# Designing a minibinder for a bacterial DUF985 domain-containing protein

Target, a bacterial DUF985 domain-containing protein: MTGAGESEAARLIADLALAPHPEGGWYRETWRADAADGARPSGTAILFLLEEGQRSHWHRVDATEIWLWHAGSPLRLSVAGGDGGEDDAGEEVREVRLGGDLLAGEIPQYVIAPHRWQAAAADRGWALVSCVVSPGFRFEGFELAPPGWSPDGA

Starting binder: DLDLKNLEVLKEKTFEVPEPNGKTWYFVILAVYDKKEKAYYVIQLVIDENGEIKKIKVYKIKSKKSYLGYLSEF

This is the structural model for those sequences.
């Protein structure tokens, strides 16, 4: 692989001024909607990059999250649960391939309902996405799963 | 509840998480071993710009292999 891909990811991390995220990978918040004092913004957006072999570890947020693929390799996105209920157990993990090759069945955008466990893996090379959260992201509403945990008990 | 005198901190990782108003919050992950229970824990803290804890989560870790894998990813 991997030397050219690593050089590309490192350059993007520097050029986009990305910083480590607690879930794994590299991010920068690029937009936060204006809001009155004490009100939650209507939305936030980040750029998010995973280097080859990195993961966004299992996490959930208290708001809708939209993943939008931009560049690099396709990204394997895993989501637990059904069609948007608040149950966070008992549902099987769904995987989608987030990417730009639409004719091969990759999808460029995926919406995750609030409180759903989600994870991602850059198993084919680095990937750059945006993540939009509505209402706006806050770390008080962010839960990072402990090591070794998965929603399907594996 | 964990008894602090029995805890050995094995690793600490702190993420500075900038807020748009120029304030910095912190997400802190502590990997700890309870010497009395002989059990591993992960403690996660969200700390605001004033040093106030806004959120704390404590997870008991069942597998040493999972725990060591997690530490290597810090």
């Amino acid at each position: 692989m991997t030397g050219a891909g690593e050089s590309e990811a490192a350059r993007l991390i520097a050029d986009l001024a990305l910083a480590p995220h607690p879930e794994g990978g590299w991010y920068r918040e690029t937009w936060r909607a204006d809001a009155a004092d004490g009100a939650r913004p209507s939305g936030t957006a980040i750029l998010f990059l995973l280097e080859e072999g990195q993961r966004s570890h299992w996490h959930r947020v208290d708001a809708t999250e939209i993943w939008l693929w931009h560049a690099g390799s396709p990204l394997r996105l895993s989501v637990a649960g059904g069609d948007g209920g608040e149950d966070d157990a008992g549902e099987e993990v769904r995987e989608v391939r987030l990417g730009g090759d639409l004719l091969a069945g990759e999808i460029p955008q995926y919406v995750i309902a609030p409180h759903r466990w989600q994870a991602a893996a850059a198993d084919r090379g680095w990937a750059l996405v945006s993540c939009v959260v509505s209402p706006g992201f806050r770390f008080e509403g962010f839960e990072l799963a402990p090591p070794g945990w998965s929603p399907d008990g594996a | 509840d964990l008894d602090l005198k029995n805890l050995e901190v094995l690793k600490e990782k702190t993420f500075e998480v900038p807020e748009p108003n120029g304030k910095t919050w912190y997400f802190v992950i502590l990997a700890v071993y309870d010497k009395k229970e002989k059990a591993y824990y992960v403690i996660q803290l969200v700390i605001d710009e004033n040093g106030e804890i806004k959120k704390i989560k404590v997870y008991k870790i069942k597998s040493k292999k999972s725990y060591l894998g997690y530490l290597s990813e810090f």

All structures and binding outcomes here are computational predictions, and none has been measured.

## Step 1: V46I

V46I is predicted to be tolerated, leaving binding about level with the parent, the best design so far. In the binder's third strand, valine and isoleucine both rest against target Phe139, so the extra carbon finds no new partner. The starting design remains the parent.

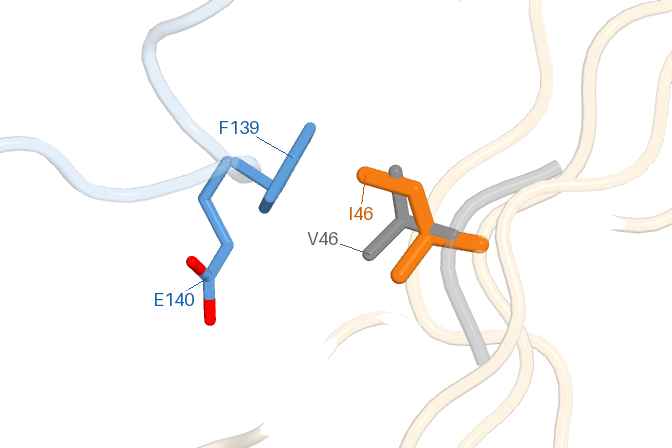
V46I beside target Phe139 and Glu140, with the old side chain gray, the new one orange and target residues blue. In every panel, a dashed line is a polar contact in that particular model; only those that persist from model to model count as bonds in the text.

## Step 2: V42L + Q44F + Y59F

V42L + Q44F + Y59F reduces predicted binding and is dropped. In the binder's third strand, Leu42 still meets target Pro147, but Phe44 trades a hydrogen bond to the target's Leu144 backbone for packing. In the fourth, Phe59 stays against target Pro146 but lacks the hydroxyl that bonded to Glu143. The lost hydrogen bonds may explain the decline.

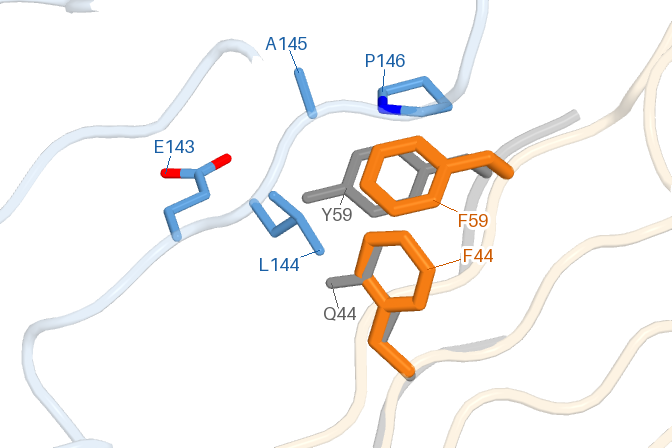
Y59F and Q44F with target Glu143, Leu144, Ala145 and Pro146.

## Step 3: F27E + K57R + Y70L

F27E + K57R + Y70L is predicted to be severely damaging, and the parent stays. Binder Phe27, in the second strand, had nestled among target Pro22, Phe139, Phe142 and Leu144, while Lys57 touched target Glu143 and Tyr70 touched Pro147. The variant cannot be placed reliably on the target, so its contacts are unknown. Putting a charge into that hydrophobic cluster is a plausible cause.

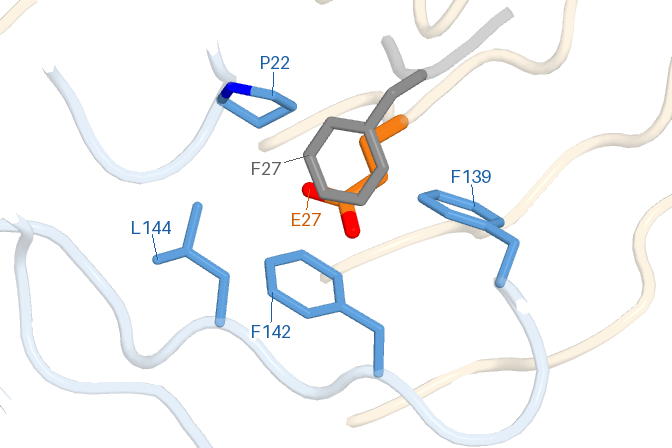
F27E with target Pro22, Phe139, Phe142 and Leu144.

## Step 4: P20L

With P20L, the binder is predicted to bind more tightly. Its loop proline had touched target Arg32. Leucine instead lies along target Glu29, Thr30 and Trp31 and makes a backbone hydrogen bond to Glu29, while binder Glu19 takes over packing against Arg32. Replacing proline frees a backbone NH and loosens the loop, which probably lets it fit this target strand. This design becomes the parent.

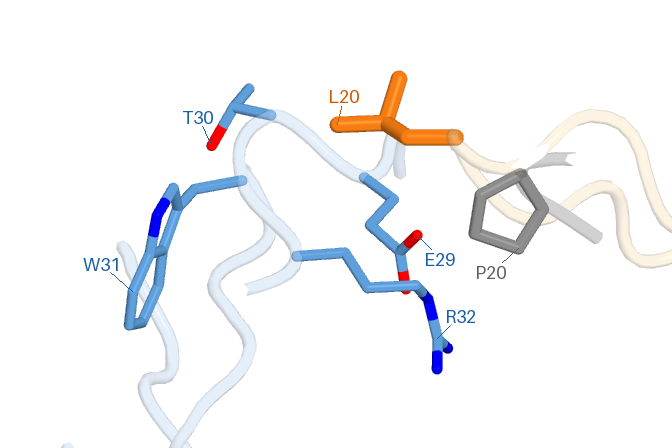
P20L with target Glu29, Thr30, Trp31 and Arg32.

## Step 5: W25Y + F27L + I61Y

W25Y + F27L + I61Y is predicted to destabilize the complex greatly and is discarded. In the binder's second strand, Tyr25 keeps target Phe139 but loses Glu140, and Leu27 retains only Pro22 from the hydrophobic cluster. Binder loop residue Tyr61 trades packing on target Pro147 for a bond to its backbone and contact with Pro146. The smaller strand side chains may leave the cluster underfilled.

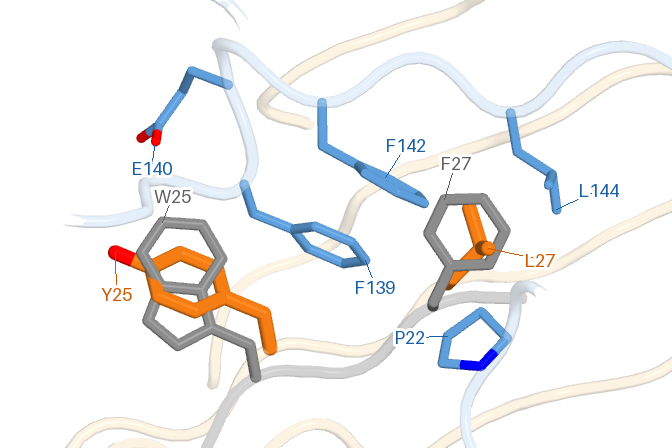
F27L and W25Y with target Pro22, Phe139, Glu140, Phe142 and Leu144.

## Step 6: F15I + K54M + Y70D

Predicted binding falls with F15I + K54M + Y70D, so the parent is kept. Ile15, in the binder's first strand, preserves contact with target Pro20, His21 and Pro22. Binder Met54 loses lysine's faint touch on target Glu140, and Asp70 stays on target Pro147 while bonding to the Gly148 backbone. Losing aromatic surface or positive charge could matter, but the contacts single out no cause.

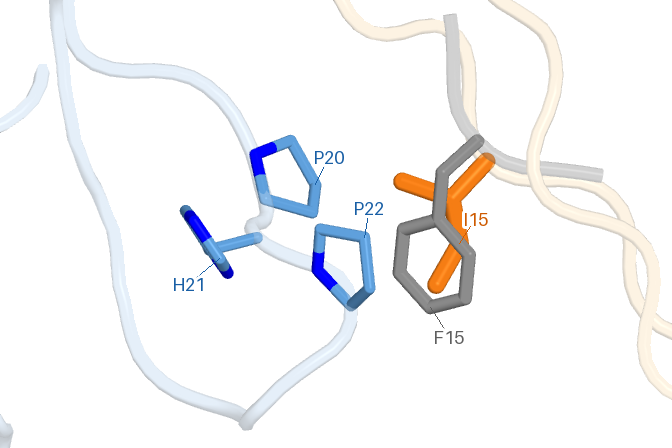
F15I with target Pro20, His21 and Pro22.

## Step 7: V46L

V46L leaves predicted binding essentially unchanged. Binder Leu46 keeps valine's contact with target Phe139 and also reaches Glu140. Meanwhile, binder Glu19 exchanges its salt bridge with target Arg32 for hydrogen bonds involving the backbone. These shifts bring no net gain, and the parent keeps Val46.

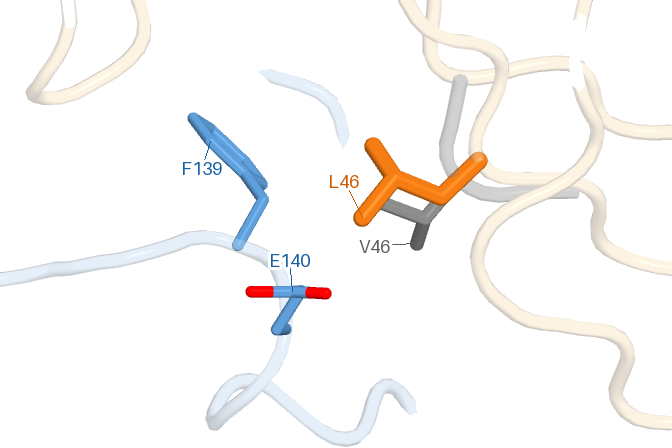
V46L with target Phe139 and Glu140.

## Step 8: E19D + Y59K + Y70E

E19D + Y59K + Y70E is predicted to bind far more weakly and is set aside. The binder's shorter Asp19 no longer holds target Arg32. Binder Lys59 forms a salt bridge with target Glu143, but loses tyrosine's bond to the Leu144 backbone and approaches the like-charged target Arg60. Binder Glu70 still touches target Pro147. The new salt bridge apparently cannot offset the other changes.

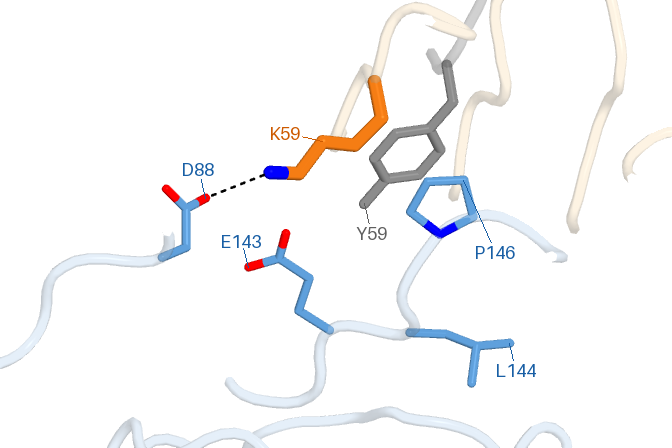
Y59K with target Asp88, Glu143, Leu144 and Pro146.

## Step 9: N21H + K54R + S66I

N21H + K54R + S66I is predicted to be advantageous. In the binder's fourth strand, Arg54 packs and forms a salt bridge with target Glu140, which lysine only grazed. In the binder's helix, Ile66 turns serine's slight touch on target Pro147 and Gly148 into nonpolar packing. Binder loop residue His21 gives up asparagine's contact with target Arg32. Either new interaction could account for the gain, and all three substitutions enter the parent.

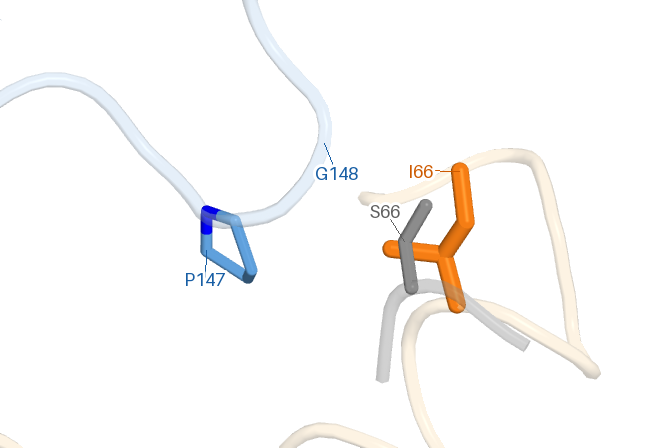
S66I with target Pro147 and Gly148.

## Step 10: K13R + V46L + Y70H

K13R + V46L + Y70H is predicted to weaken binding and is not adopted. Binder Arg13 brushes target Pro20, where lysine had no lasting contact. Binder Leu46 again adds target Glu140, and His70 adds Gly148 to Pro147, while binder Leu20 leaves target Glu29. Since V46L was tolerated earlier, the other substitutions are likelier causes.

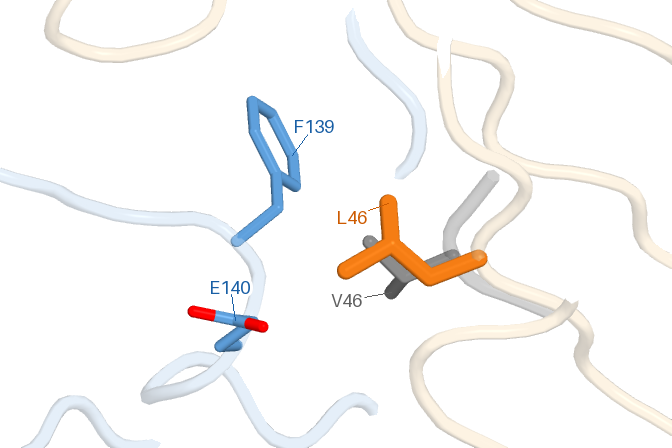
V46L beside target Phe139 and Glu140.

## Step 11: L20D + W25F + Y70H

Predicted binding is sharply reduced by L20D + W25F + Y70H, and the parent stands. Binder Asp20 abandons target Glu29, Thr30 and Trp31 for a salt bridge with Arg32, and Phe25 loses tryptophan's hold on target Glu140. Binder His70 touches target Pro147 and Gly148, but Ile61 and Ile66 come away from Pro147. A charge pair seems poor compensation for so much lost packing.

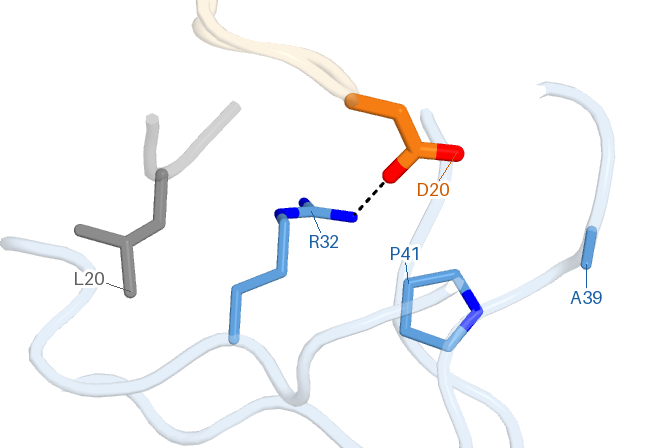
L20D with target Arg32, Ala39 and Pro41, with the old binder superimposed on the new pose.

## Step 12: E19F + Q44L + I66M

E19F + Q44L + I66M is predicted to be strongly damaging and is rejected. Binder Phe19 keeps target Arg32 and adds Phe139, but cannot complement arginine's charge. Binder Leu44 packs against target Leu144 without glutamine's hydrogen bond, and Met66 keeps Pro147 but loses Gly148. As in step 2, greasy contact may be a poor replacement for a polar bond.

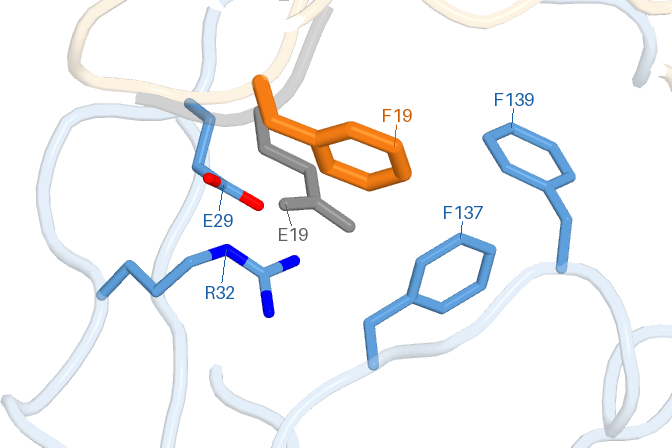
E19F with target Glu29, Arg32, Phe137 and Phe139.

## Step 13: Y70H

Y70H alone is predicted to destabilize the complex. Histidine keeps tyrosine's contact with target Pro147 and adds Gly148, yet binder Ile61 and Ile66 both lose Pro147, and Ile66 also loses Gly148. Tyrosine's larger ring may help seat the helix against this target loop. This substitution could also have contributed in steps 10 and 11. The parent keeps Tyr70.

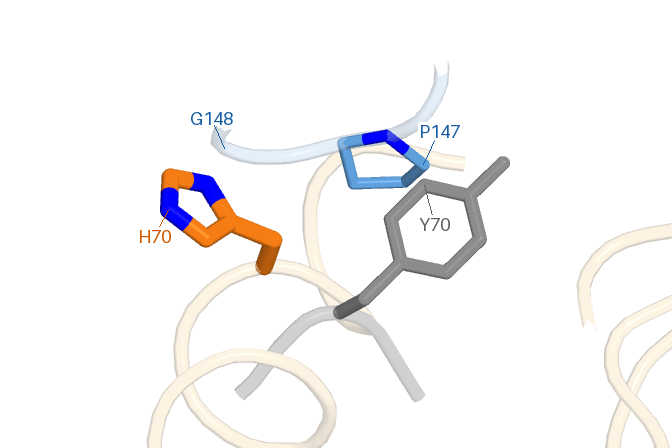
Y70H with target Pro147 and Gly148.

## Step 14: R54A + I61M + Y70L

R54A + I61M + Y70L is predicted to bind more weakly and is not carried forward. Binder Ala54 forfeits the salt bridge to target Glu140, and Met61 only skims target Pro146 and Pro147. Binder Leu70 holds Pro147, but Ile66 loses it. Both regions strengthened in step 9 loosen, and either could be responsible.

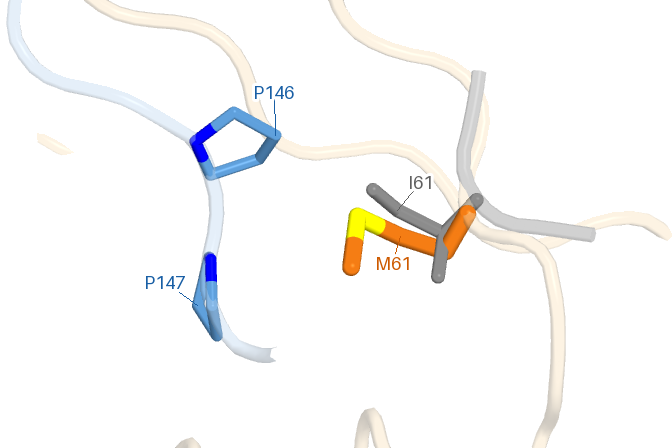
I61M with target Pro146 and Pro147.

## Step 15: V46L

On the current parent, V46L is again predicted to be tolerated. Binder Leu46 adds target Glu140 to Phe139, while binder Leu20 loses target Glu29 and picks up Pro41. Losing that backbone hydrogen bond carries no evident net cost here. With no gain either, Val46 stays.

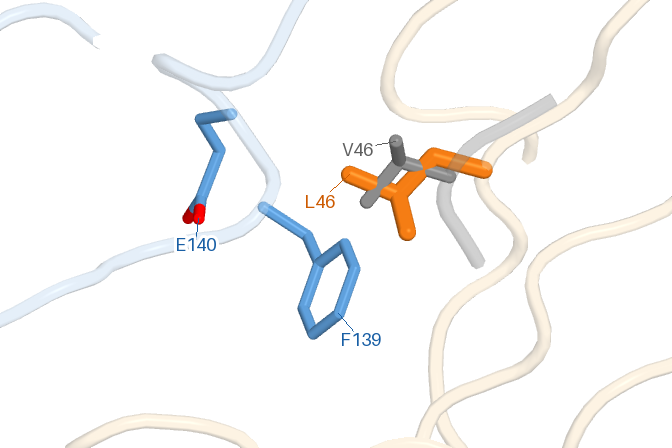
V46L next to target Phe139 and Glu140.

## Step 16: K55I

K55I greatly reduces predicted binding. Lys55, in the binder's fourth strand, packs against target Glu140 and hydrogen-bonds to the backbone of Glu140 and Phe142. Isoleucine has no side-chain donor and makes no lasting target contact. Lysine's long reach and charged tip therefore appear to anchor this target segment, and the parent retains it.

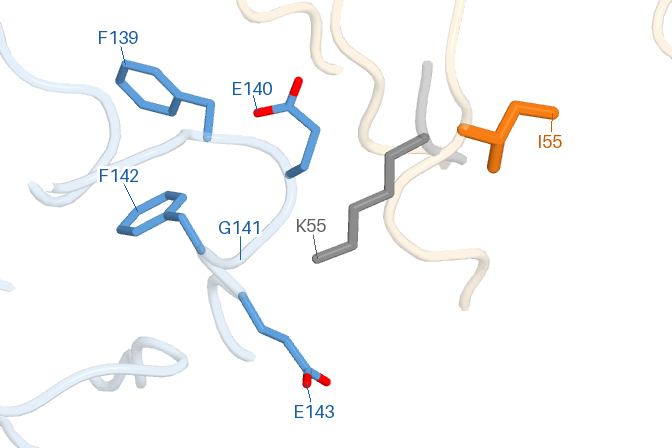
K55I with target Phe139, Glu140, Gly141, Phe142 and Glu143.

## Step 17: E19A + L20F + K55D

E19A + L20F + K55D is predicted to be highly damaging, so the parent is unchanged. Binder Ala19 hardly reaches target Arg32, and Phe20 leaves the Glu29 to Trp31 stretch for Arg32, Arg40, Pro41 and Arg138. Binder Asp55 loses lysine's hydrogen bonds and only grazes the like-charged target Glu140. Given step 16, losing Lys55 may explain much of the drop.

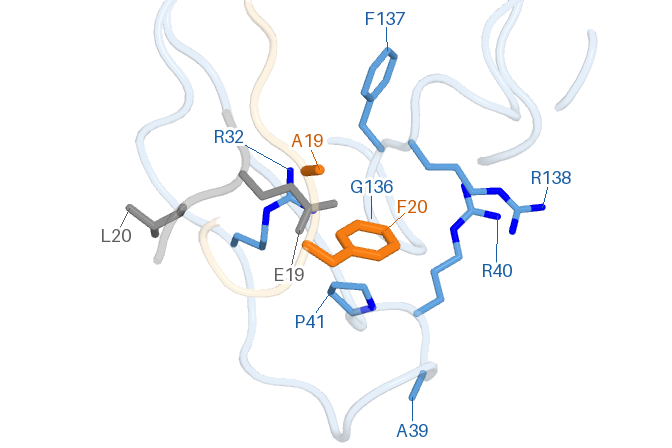
L20F and E19A with target Arg32, Ala39, Arg40, Pro41, Gly136, Phe137 and Arg138, with the old binder superimposed on the new pose.

## The best design and what the target wants

The best design comes from step 9 and carries P20L + N21H + K54R + S66I. It is predicted to bind far more tightly than the starting design, with a confidently modelled interface.

Final binder: DLDLKNLEVLKEKTFEVPELHGKTWYFVILAVYDKKEKAYYVIQLVIDENGEIRKIKVYKIKSKKIYLGYLSEF

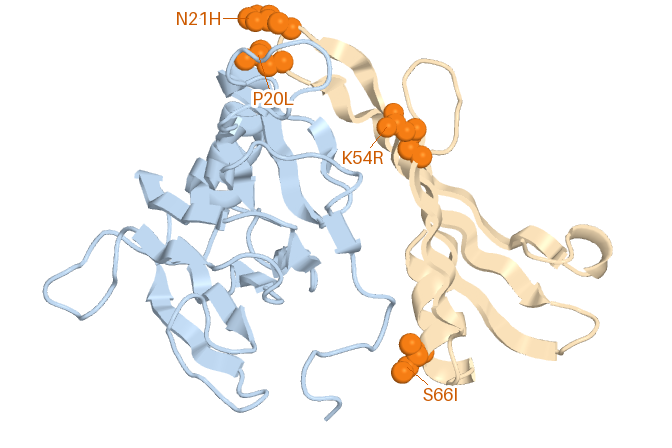
The whole final complex, with the target pale blue, the binder pale orange and side chains that differ from the start as orange spheres.

The predictions favor hydrophobic cover for target Pro22, Phe139, Phe142 and Leu144, centered on binder Phe27 and flanked by Phe15 and Val17. Binder position 46 accepts valine, isoleucine or leucine. Leucine at binder position 20 suits the target strand around Thr30 and Trp31, and Tyr70 suits target Pro147, alongside binder Val42, Ile61 and Ile66.

Along target Glu140 to Leu144, the predictions favor hydrogen-bond donors and positive charge: binder Lys55, supported by Gln44, Arg54, Lys57 and Tyr59, with Trp25 packing against Glu140. Single substitutions support Leu20, Lys55 and Tyr70 directly, while the other preferences rest on contacts and combined changes.

The predictions argue against shrinking or charging the binder's interface aromatics, placing an acid at binder position 20 or 55, and trading its hydrogen bonds to the target backbone for hydrophobic bulk.